Designing a nanobody against a DUF2188 domain-containing protein

The target is a DUF2188 domain-containing protein from Pseudomonadaceae, possibly just one domain of it: MTLALKCIVKFDGAGFWTNTVKGKRASCTANDRTAAERLADRLFGEGKATVKQQSSEPGDRDKYIASRWLLTGEALLSGQEQSHA

The starting binder is a nanobody (VHH) of 125 residues: QVQLVESGGGVVQPGRSLRLSCAASGSTSGVAFMGWYRQAPGKQRELVASIRISNGKTNYADSVKGRFTISRDNSKNTMYLQMNSLKPEDTAVYYCYAFDLSGLVGGYLKLTFYWGQGTQVTVSS

Predicted structure:
């Protein structure tokens, strides 16, 4: 089943960092898209998700939010829908 | 456009100090961070120190905390790195950077890094 999750990427003076999404976080020193891709890999499995940049919002610049992303992939489930959870 | 010019690099003995300077010119109003990276031969570029322009908040790599101090002189549009207690491990090319986070292009913030040419610091034992 396909899930879509959102994240933001901030620059902190040293690199680009995502917010925490479902307990996961990622970074990249040089590139905001790469940080988002690494988060997607951690959430969905390596190479199993796509990222699409979303429009910036008012106030993003003042909060050092460099970019916003939609992460789309097949959910990594620890059990089947049949109530393993 | 932002131009950055570093100076102050050199060859020094361990335990000595150096002060690097980074003079910024051009359209600096959109610059959100300035700082220093370094790159030793065969290693990846790594952060040394950064400063947030809006409030002066600093950040340091663990390897330089307590030894290096980043500062800025607004009147000269110049940033400094005071490097004390230098070690052979500090040998690298030091690059000044400025991060500009300004304007929207097609609904996205424009992200621009500006880099200086680099200045060599060599700490020879």
């Amino acid at each position: 089943m396909t899930l879509a999750l959102k994240c933001i990427v901030k620059f902190d003076g040293a690199g680009f960092w995502t917010n925490t999404v479902k307990g996961k976080r990622a970074s990249c020193t040089a590139n905001d898209r790469t940080a988002a891709e690494r988060l997607a890999d951690r959430l969905f499995g390596e190479g199993k998700a796509t990222v699409k940049q979303q429009s910036s919002e008012p106030g993003d610049r003042d909060k050092y939010i460099a970019s916003r992303w939609l992460l789309t992939g097949e959910a990594l489930l620890s059990g089947q829908e049949q109530s393993h959870a | 456009q932002v131009q950055l010019v570093e100076s102050g690099g050199g060859v020094v003995q361990p335990g000595r100090s150096l002060r690097l300077s980074c003079a910024a010119s051009g359209s600096t109003s959109g610059v959100a961070f300035m700082g220093w990276y370094r790159q030793a031969p065969g290693k990846q570029r790594e952060l040394v120190a950064s400063i947030r322009i809006s409030n002066g908040k600093t950040n340091y790599a663990d390897s330089v905390k307590g030894r290096f101090t980043i500062s800025r002189d607004n009147s000269k549009n110049t940033m400094y790195l005071q490097m004390n207690s230098l070690k052979p491990e500090d040998t690298a090319v030091y690059y000044c950077y400025a991060f500009d986070l300004s304007g929207l292009v097609g609904g996205y913030l424009k992200l621009t890094f500006y880099w200086g040419q680099g200045t060599q610091v060599t700490v020879s034992s």

The site on the target includes F11, F16, Q53 and A66 in strands, and D32, D60 and R61 in helices. Loops supply D12 to A14, T29 to N31, Q54 to S56, Y64 and I65. The binder meets this surface with all three CDR loops and part of its framework. Numbering runs sequentially along each chain and follows no antibody scheme.

Every structure and outcome here is computed, so effects on binding are a model's plausible guesses rather than measurements. Each variant changes one binder residue in the best design so far, initially the starting design, and is compared with it.

Q: What happens with Y97R, at the base of CDR3?

A: The calculation strongly disfavors it. Binder Y97 makes a hydrogen bond to the backbone of target G13, but with arginine the model cannot place the binder reliably. Arginine can donate hydrogen bonds too, so the trouble may lie in replacing a rigid, neutral ring with a flexible, charged chain.

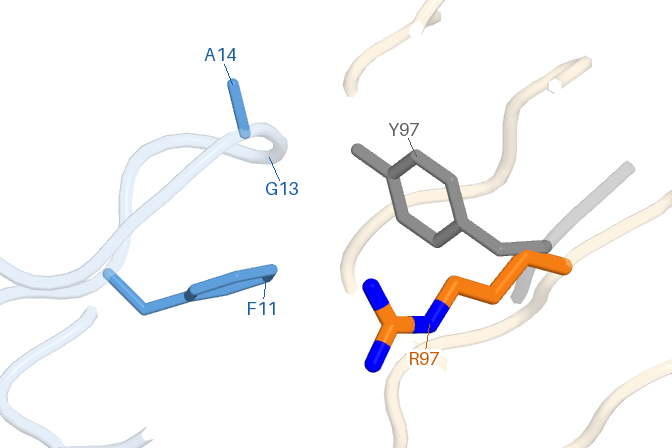
Y97R is shown near target F11, G13 and A14, with the old side chain gray, the new one orange and target residues blue. Only one of the repeated predictions is pictured each time, with dashes for its possible hydrogen bonds; a bond that most other predictions lack is treated as absent in the text.

Q: How does R52F, in CDR2, fare?

A: This variant is heavily disfavored. Binder R52 rests against target Y64, and phenylalanine might seem a natural partner for that ring, yet no trustworthy complex emerges. A bulky, wholly nonpolar ring may suit this spot poorly, though the original contact does not explain so large an effect.

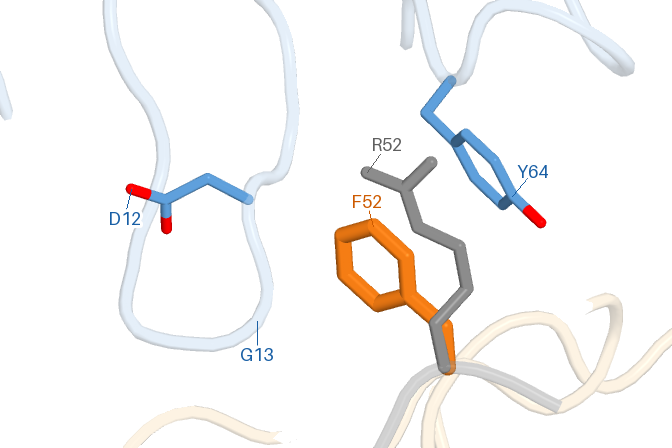
R52F is shown with target D12, G13 and Y64.

Q: What does L111D do in CDR3?

A: It is disfavored by the calculation. Binder L111 packs against target F16, D32 and A66. Aspartate gives up that packing and puts a negative charge close to the negative D32. Repulsion and the loss of nonpolar surface probably both contribute.

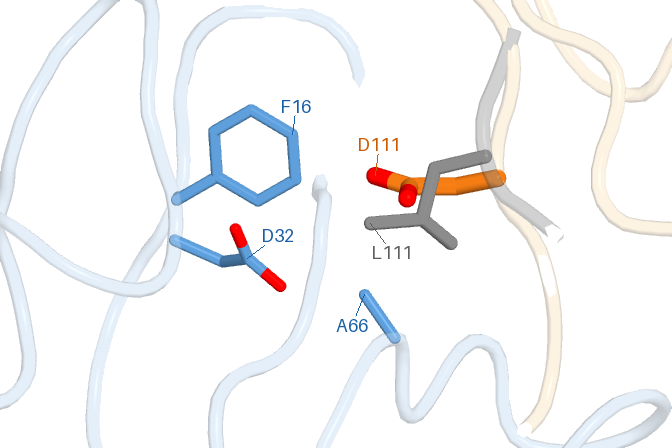
L111D is shown with target F16, D32 and A66.

Q: What about Y108D, also in CDR3?

A: The calculation goes strongly against it. Binder Y108 lies along target Q53, Q54 and S55, and with aspartate the binding arrangement becomes uncertain. Although these target residues are polar, they seem to need a broad surface to rest against, which a short, charged side chain cannot supply.

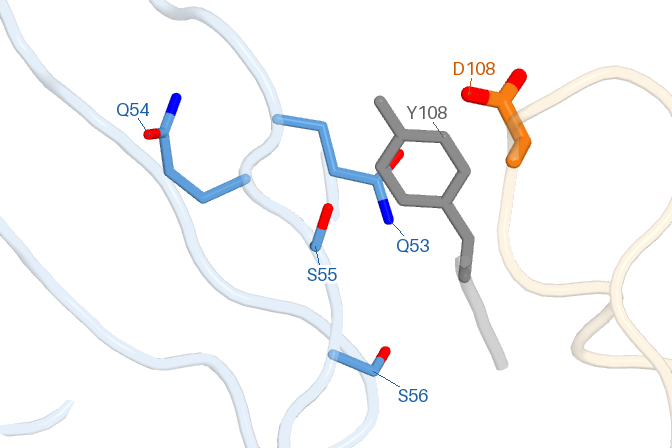
Y108D, laid onto the earlier design's pose, is shown with target Q53 to S56.

Q: What follows from L109A, the next position along?

A: It is disfavored by a wide margin. Binder L109 packs against target D60 and R61 while its backbone hydrogen-bonds to target S56. The alanine variant has no dependable predicted placement. Alanine has the same backbone groups, which suggests that the leucine side chain matters, perhaps by covering the nonpolar stems of those charged residues.

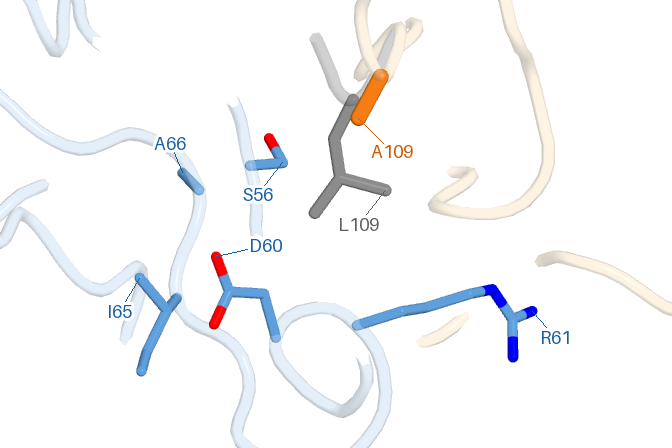
L109A, laid onto the earlier design's pose, is shown with target S56, D60, R61, I65 and A66.

Q: Back in CDR2, what is the effect of R52D?

A: The calculation is indifferent, and the change is not kept. Like arginine, aspartate packs against target Y64, and it adds a hydrogen bond to that residue. Meanwhile binder S50 loses its hydrogen bond to the target G13 backbone. Since either charge serves but phenylalanine does not, polarity may matter more here than the sign of the charge.

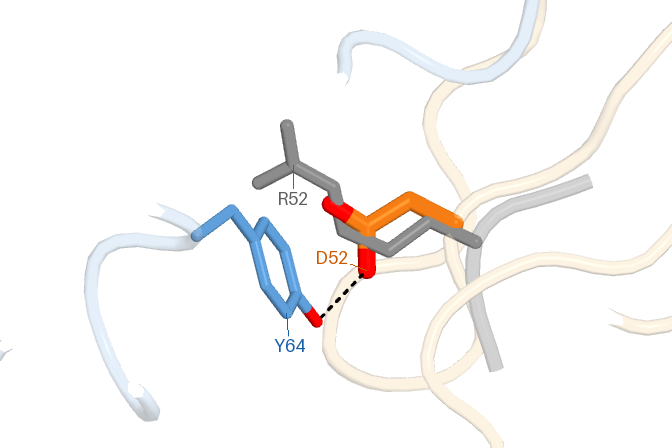
R52D is shown with target Y64.

Q: Does S29T, in CDR1, make a difference?

A: It is neither favored nor disfavored, so serine stays. Binder S29 only grazes target R61, whereas T29 makes a hydrogen bond to it through the backbone. An extra bond at the rim of an interface may be worth little, because water can satisfy the same groups.

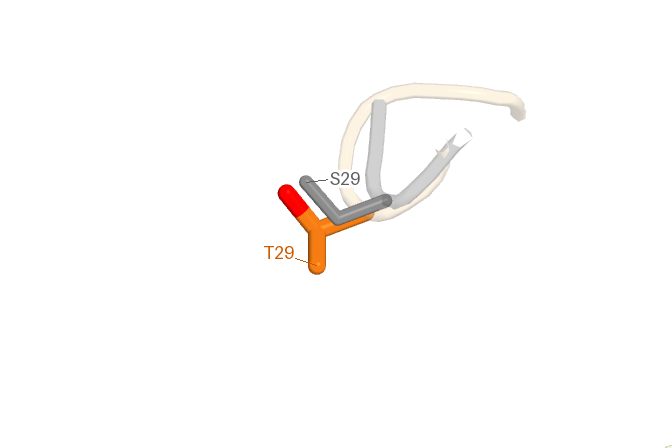
S29T is shown alone, as no target residue is close enough to be drawn.

Q: How does the calculation treat F99M, in CDR3?

A: It strongly disfavors the change. Binder F99 packs against target F11 and F16, forming an aromatic cluster. With methionine, the model finds no convincing way to seat the binder. Methionine is hydrophobic, but its flexible chain presumably cannot replace a flat ring here.

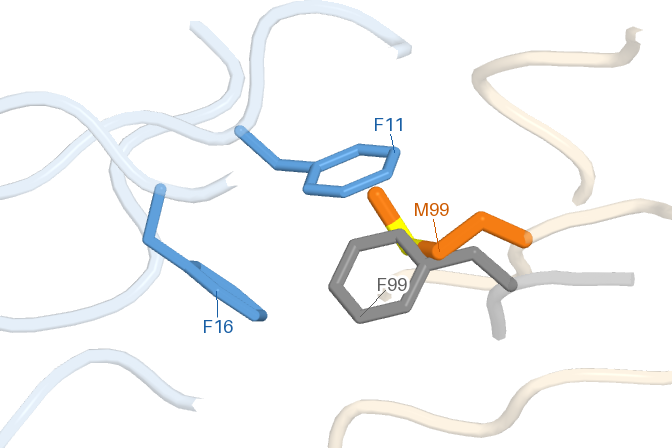
F99M is shown with target F11 and F16.

Q: And F99W, with a larger ring?

A: This is sharply disfavored. The predicted complex is unreliable, so nothing can be said of tryptophan's own contacts. Being aromatic is apparently not enough, and the double ring may be too large for the space beside target F11 and F16.

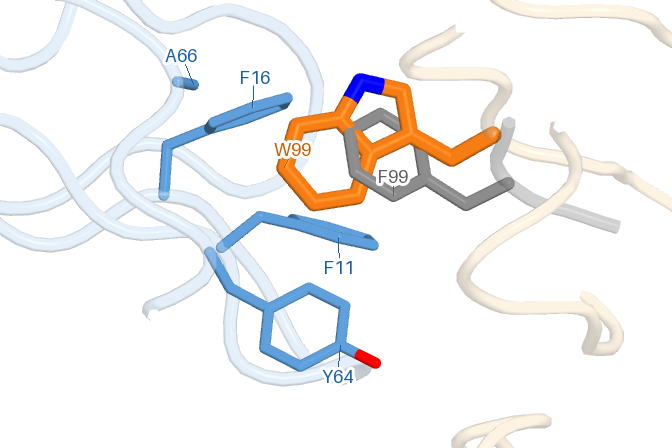
F99W is shown with target F11, F16, Y64 and A66.

Q: What comes of F99I?

A: Isoleucine is strongly disfavored as well. The binder's position is left unresolved. This side chain branches close to the backbone and is shorter than phenylalanine, so it probably cannot cover target F11 and F16 in the same way.

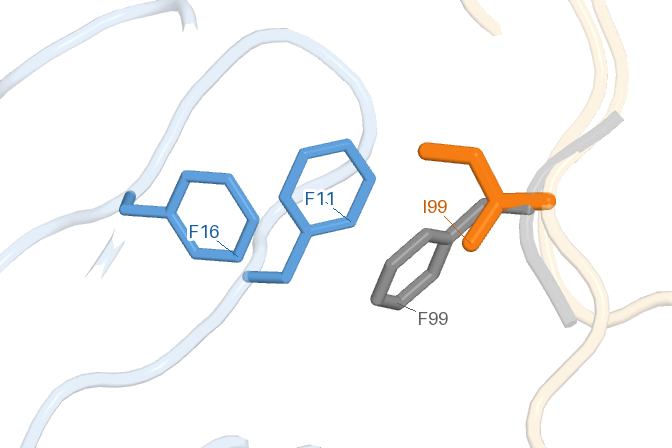
F99I is shown with target F11 and F16.

Q: What does Y108F, which removes a hydroxyl from CDR3, do?

A: The calculation rates it about level, and tyrosine is retained. Phenylalanine keeps the packing against target Q53, Q54 and S55, although the bond from binder S50 to the target G13 backbone disappears. Taken with the aspartate variant, this suggests that the ring does the work and the hydroxyl is optional.

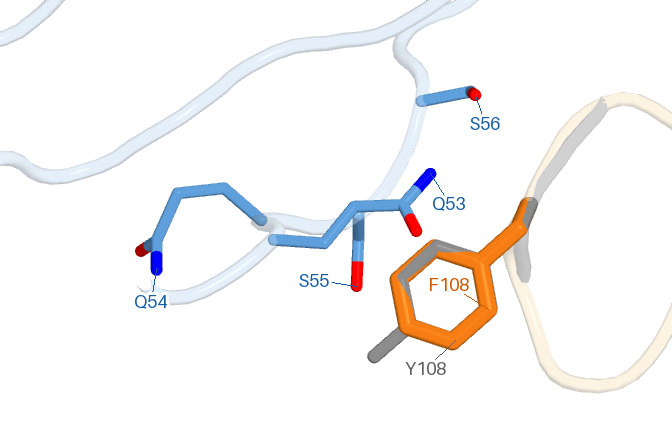
Y108F is shown with target Q53 to S56.

Q: Where does F99V land?

A: It lands among the heavily disfavored variants. The model again cannot settle on a complex. Valine is smaller still than isoleucine and would likely leave a gap where the binder's ring meets target F11 and F16.

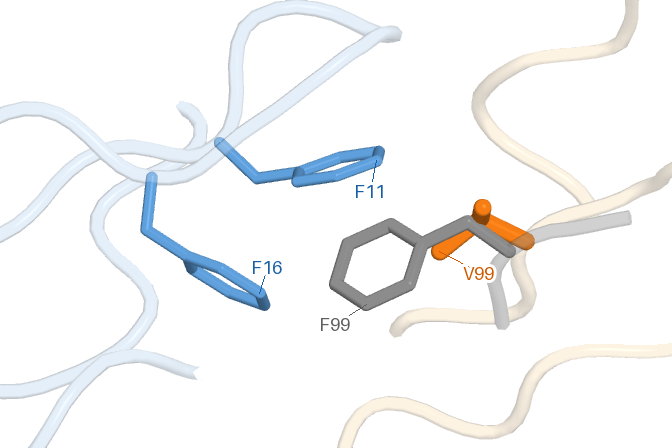
F99V is shown with target F11 and F16.

Q: What happens with F113R, toward the end of CDR3?

A: The calculation disfavors it severely. Binder F113 shares target F11 and F16 with binder F99, and the arginine variant yields no credible binding geometry. Arginine can lie against aromatic rings, but here the cost of putting a charge into a nonpolar cluster probably dominates.

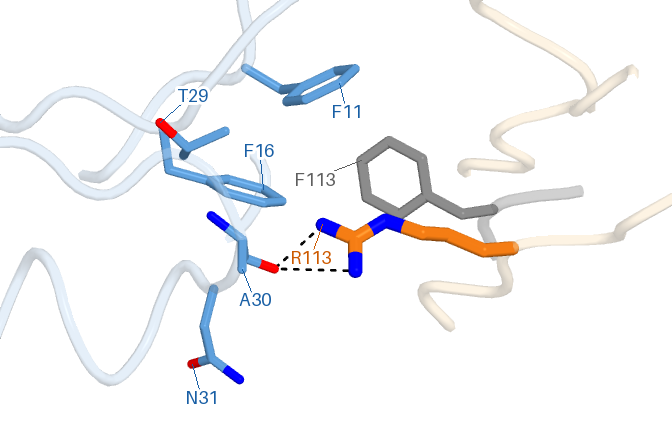
F113R is shown with target F11, F16 and T29 to N31.

Q: How does S54A, in CDR2, turn out?

A: It is favored by the calculation, and the variant becomes the best design so far. Binder S54 hydrogen-bonds to target Y64, while alanine makes only glancing contact with it. The bond from binder S50 to the target G13 backbone is lost too. These contacts do not explain the gain, but they suggest that neither bond is essential.

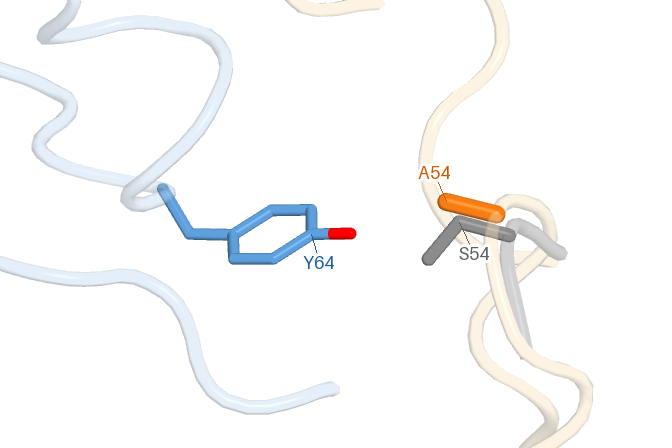
S54A is shown with target Y64.

Q: With S54A in place, what does L111Y do?

A: The calculation favors it, and it is carried forward with S54A. Tyrosine keeps leucine's packing against target F16, D32 and A66 and adds a hydrogen bond to D32. Nearby, binder L109 now also packs against target S56. Tyrosine plausibly suits this mixed patch by offering a ring to F16 and a hydrogen-bond donor to the carboxylate that aspartate would repel.

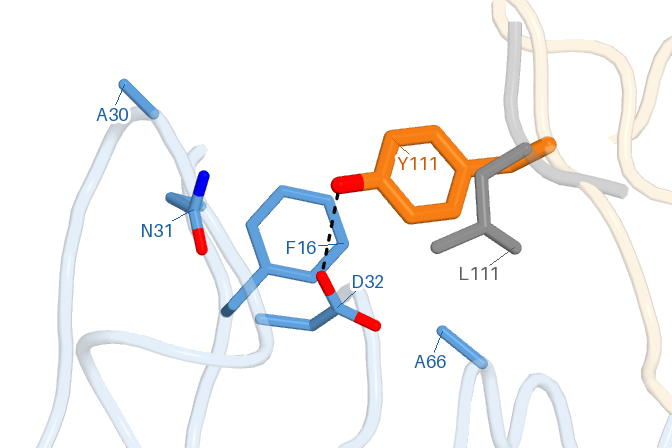
L111Y is shown with target F16, A30, N31, D32 and A66.

Q: On this background, what is the result of F99L?

A: Leucine is strongly disfavored against the best design so far. It still packs against target F11 but loses the contact that phenylalanine makes with target F16. Together with the other changes at position 99, this points to a need for a particular shape that meets both rings, beyond hydrophobicity alone.

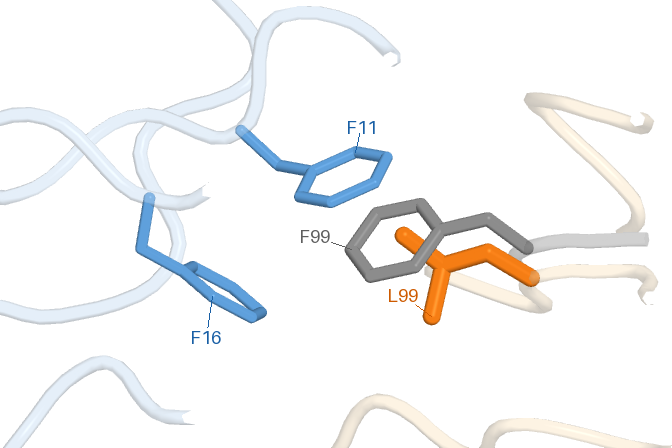
F99L is shown with target F11 and F16.

Q: What about Y111W?

A: The calculation has no real preference, so tyrosine stays. Tryptophan preserves the packing against target F16 and D32 and the hydrogen bond to D32, presumably through its ring NH. It trades target A66 for target N31, while binder L101 picks up A66. Either aromatic donor appears to serve.

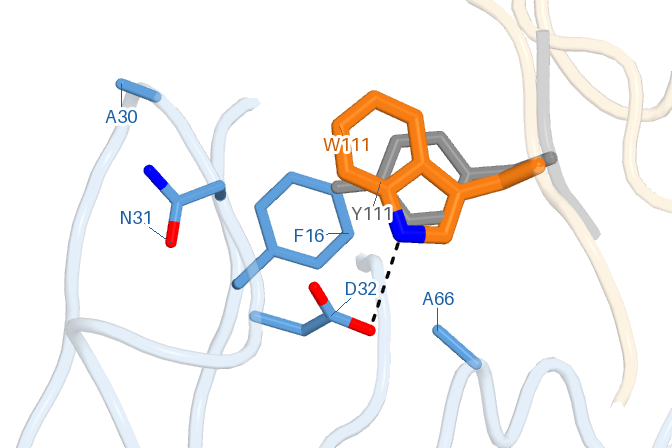
Y111W is shown with target F16, A30, N31, D32 and A66.

Q: How does G107K, in CDR3, compare?

A: It is a draw in the calculation, and the change is not adopted. Binder G107 makes a backbone-to-backbone hydrogen bond with target S56. Lysine keeps that bond and adds packing against target S55. The backbone seems to provide the useful interaction, with room beside it for a side chain that contributes little.

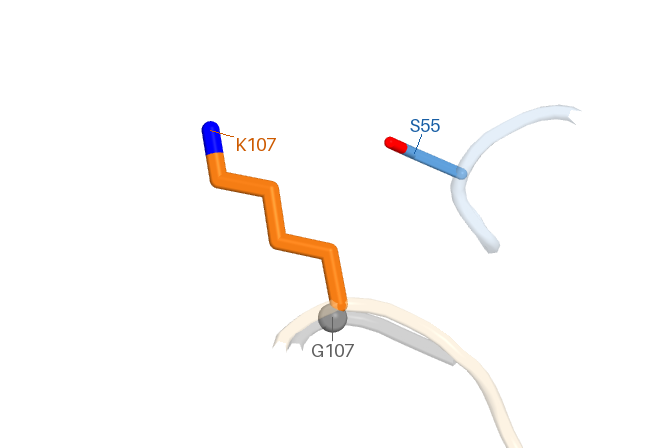
G107K is shown with target S55.

The best design overall carries S54A and L111Y: QVQLVESGGGVVQPGRSLRLSCAASGSTSGVAFMGWYRQAPGKQRELVASIRIANGKTNYADSVKGRFTISRDNSKNTMYLQMNSLKPEDTAVYYCYAFDLSGLVGGYLKYTFYWGQGTQVTVSS

The calculation strongly favors it over the starting design, and its interface is predicted with confidence.

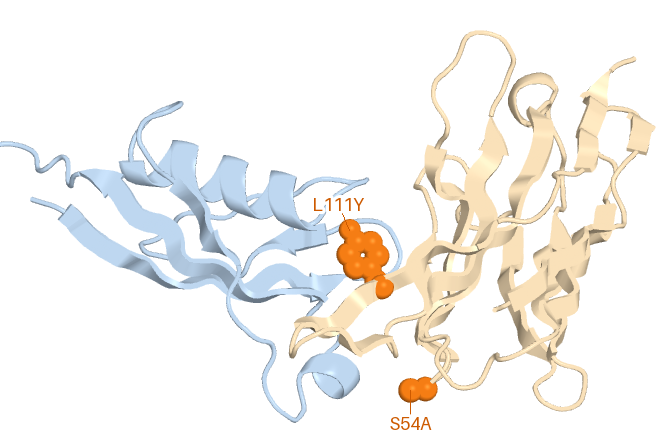
The whole final complex is shown with the target pale blue, the binder pale orange and the side chains that differ from the start as orange spheres.

What does this target want from a binder? The predictions favor an aromatic core around target F11 and F16, built from binder Y97, F99 and F113, with Y97 also bonding to the target G13 backbone. Position 99 calls for phenylalanine, since methionine, tryptophan, isoleucine, valine and leucine are all strongly disfavored. At binder position 111, the preference is for tyrosine or tryptophan, which can pack against target F16 while donating a hydrogen bond to target D32.

Along target Q53 to R61, the predictions favor a ring at binder position 108 and leucine's bulk at 109, with backbone bonds from 107 and 109 to target S56. Near target Y64, they accept arginine or aspartate at binder position 52 and prefer alanine to serine at 54. Binder positions 29 and 107 tolerate the changes tried. Binder A32, F33, Y37, L47, S50 and L101 also touch the target, but their preferences are untested.

The predictions argue against arginine in the aromatic core, a negative charge beside target D32, phenylalanine at binder position 52, and short side chains at 108 or 109. They favor preserving close packing over simply adding hydrogen bonds.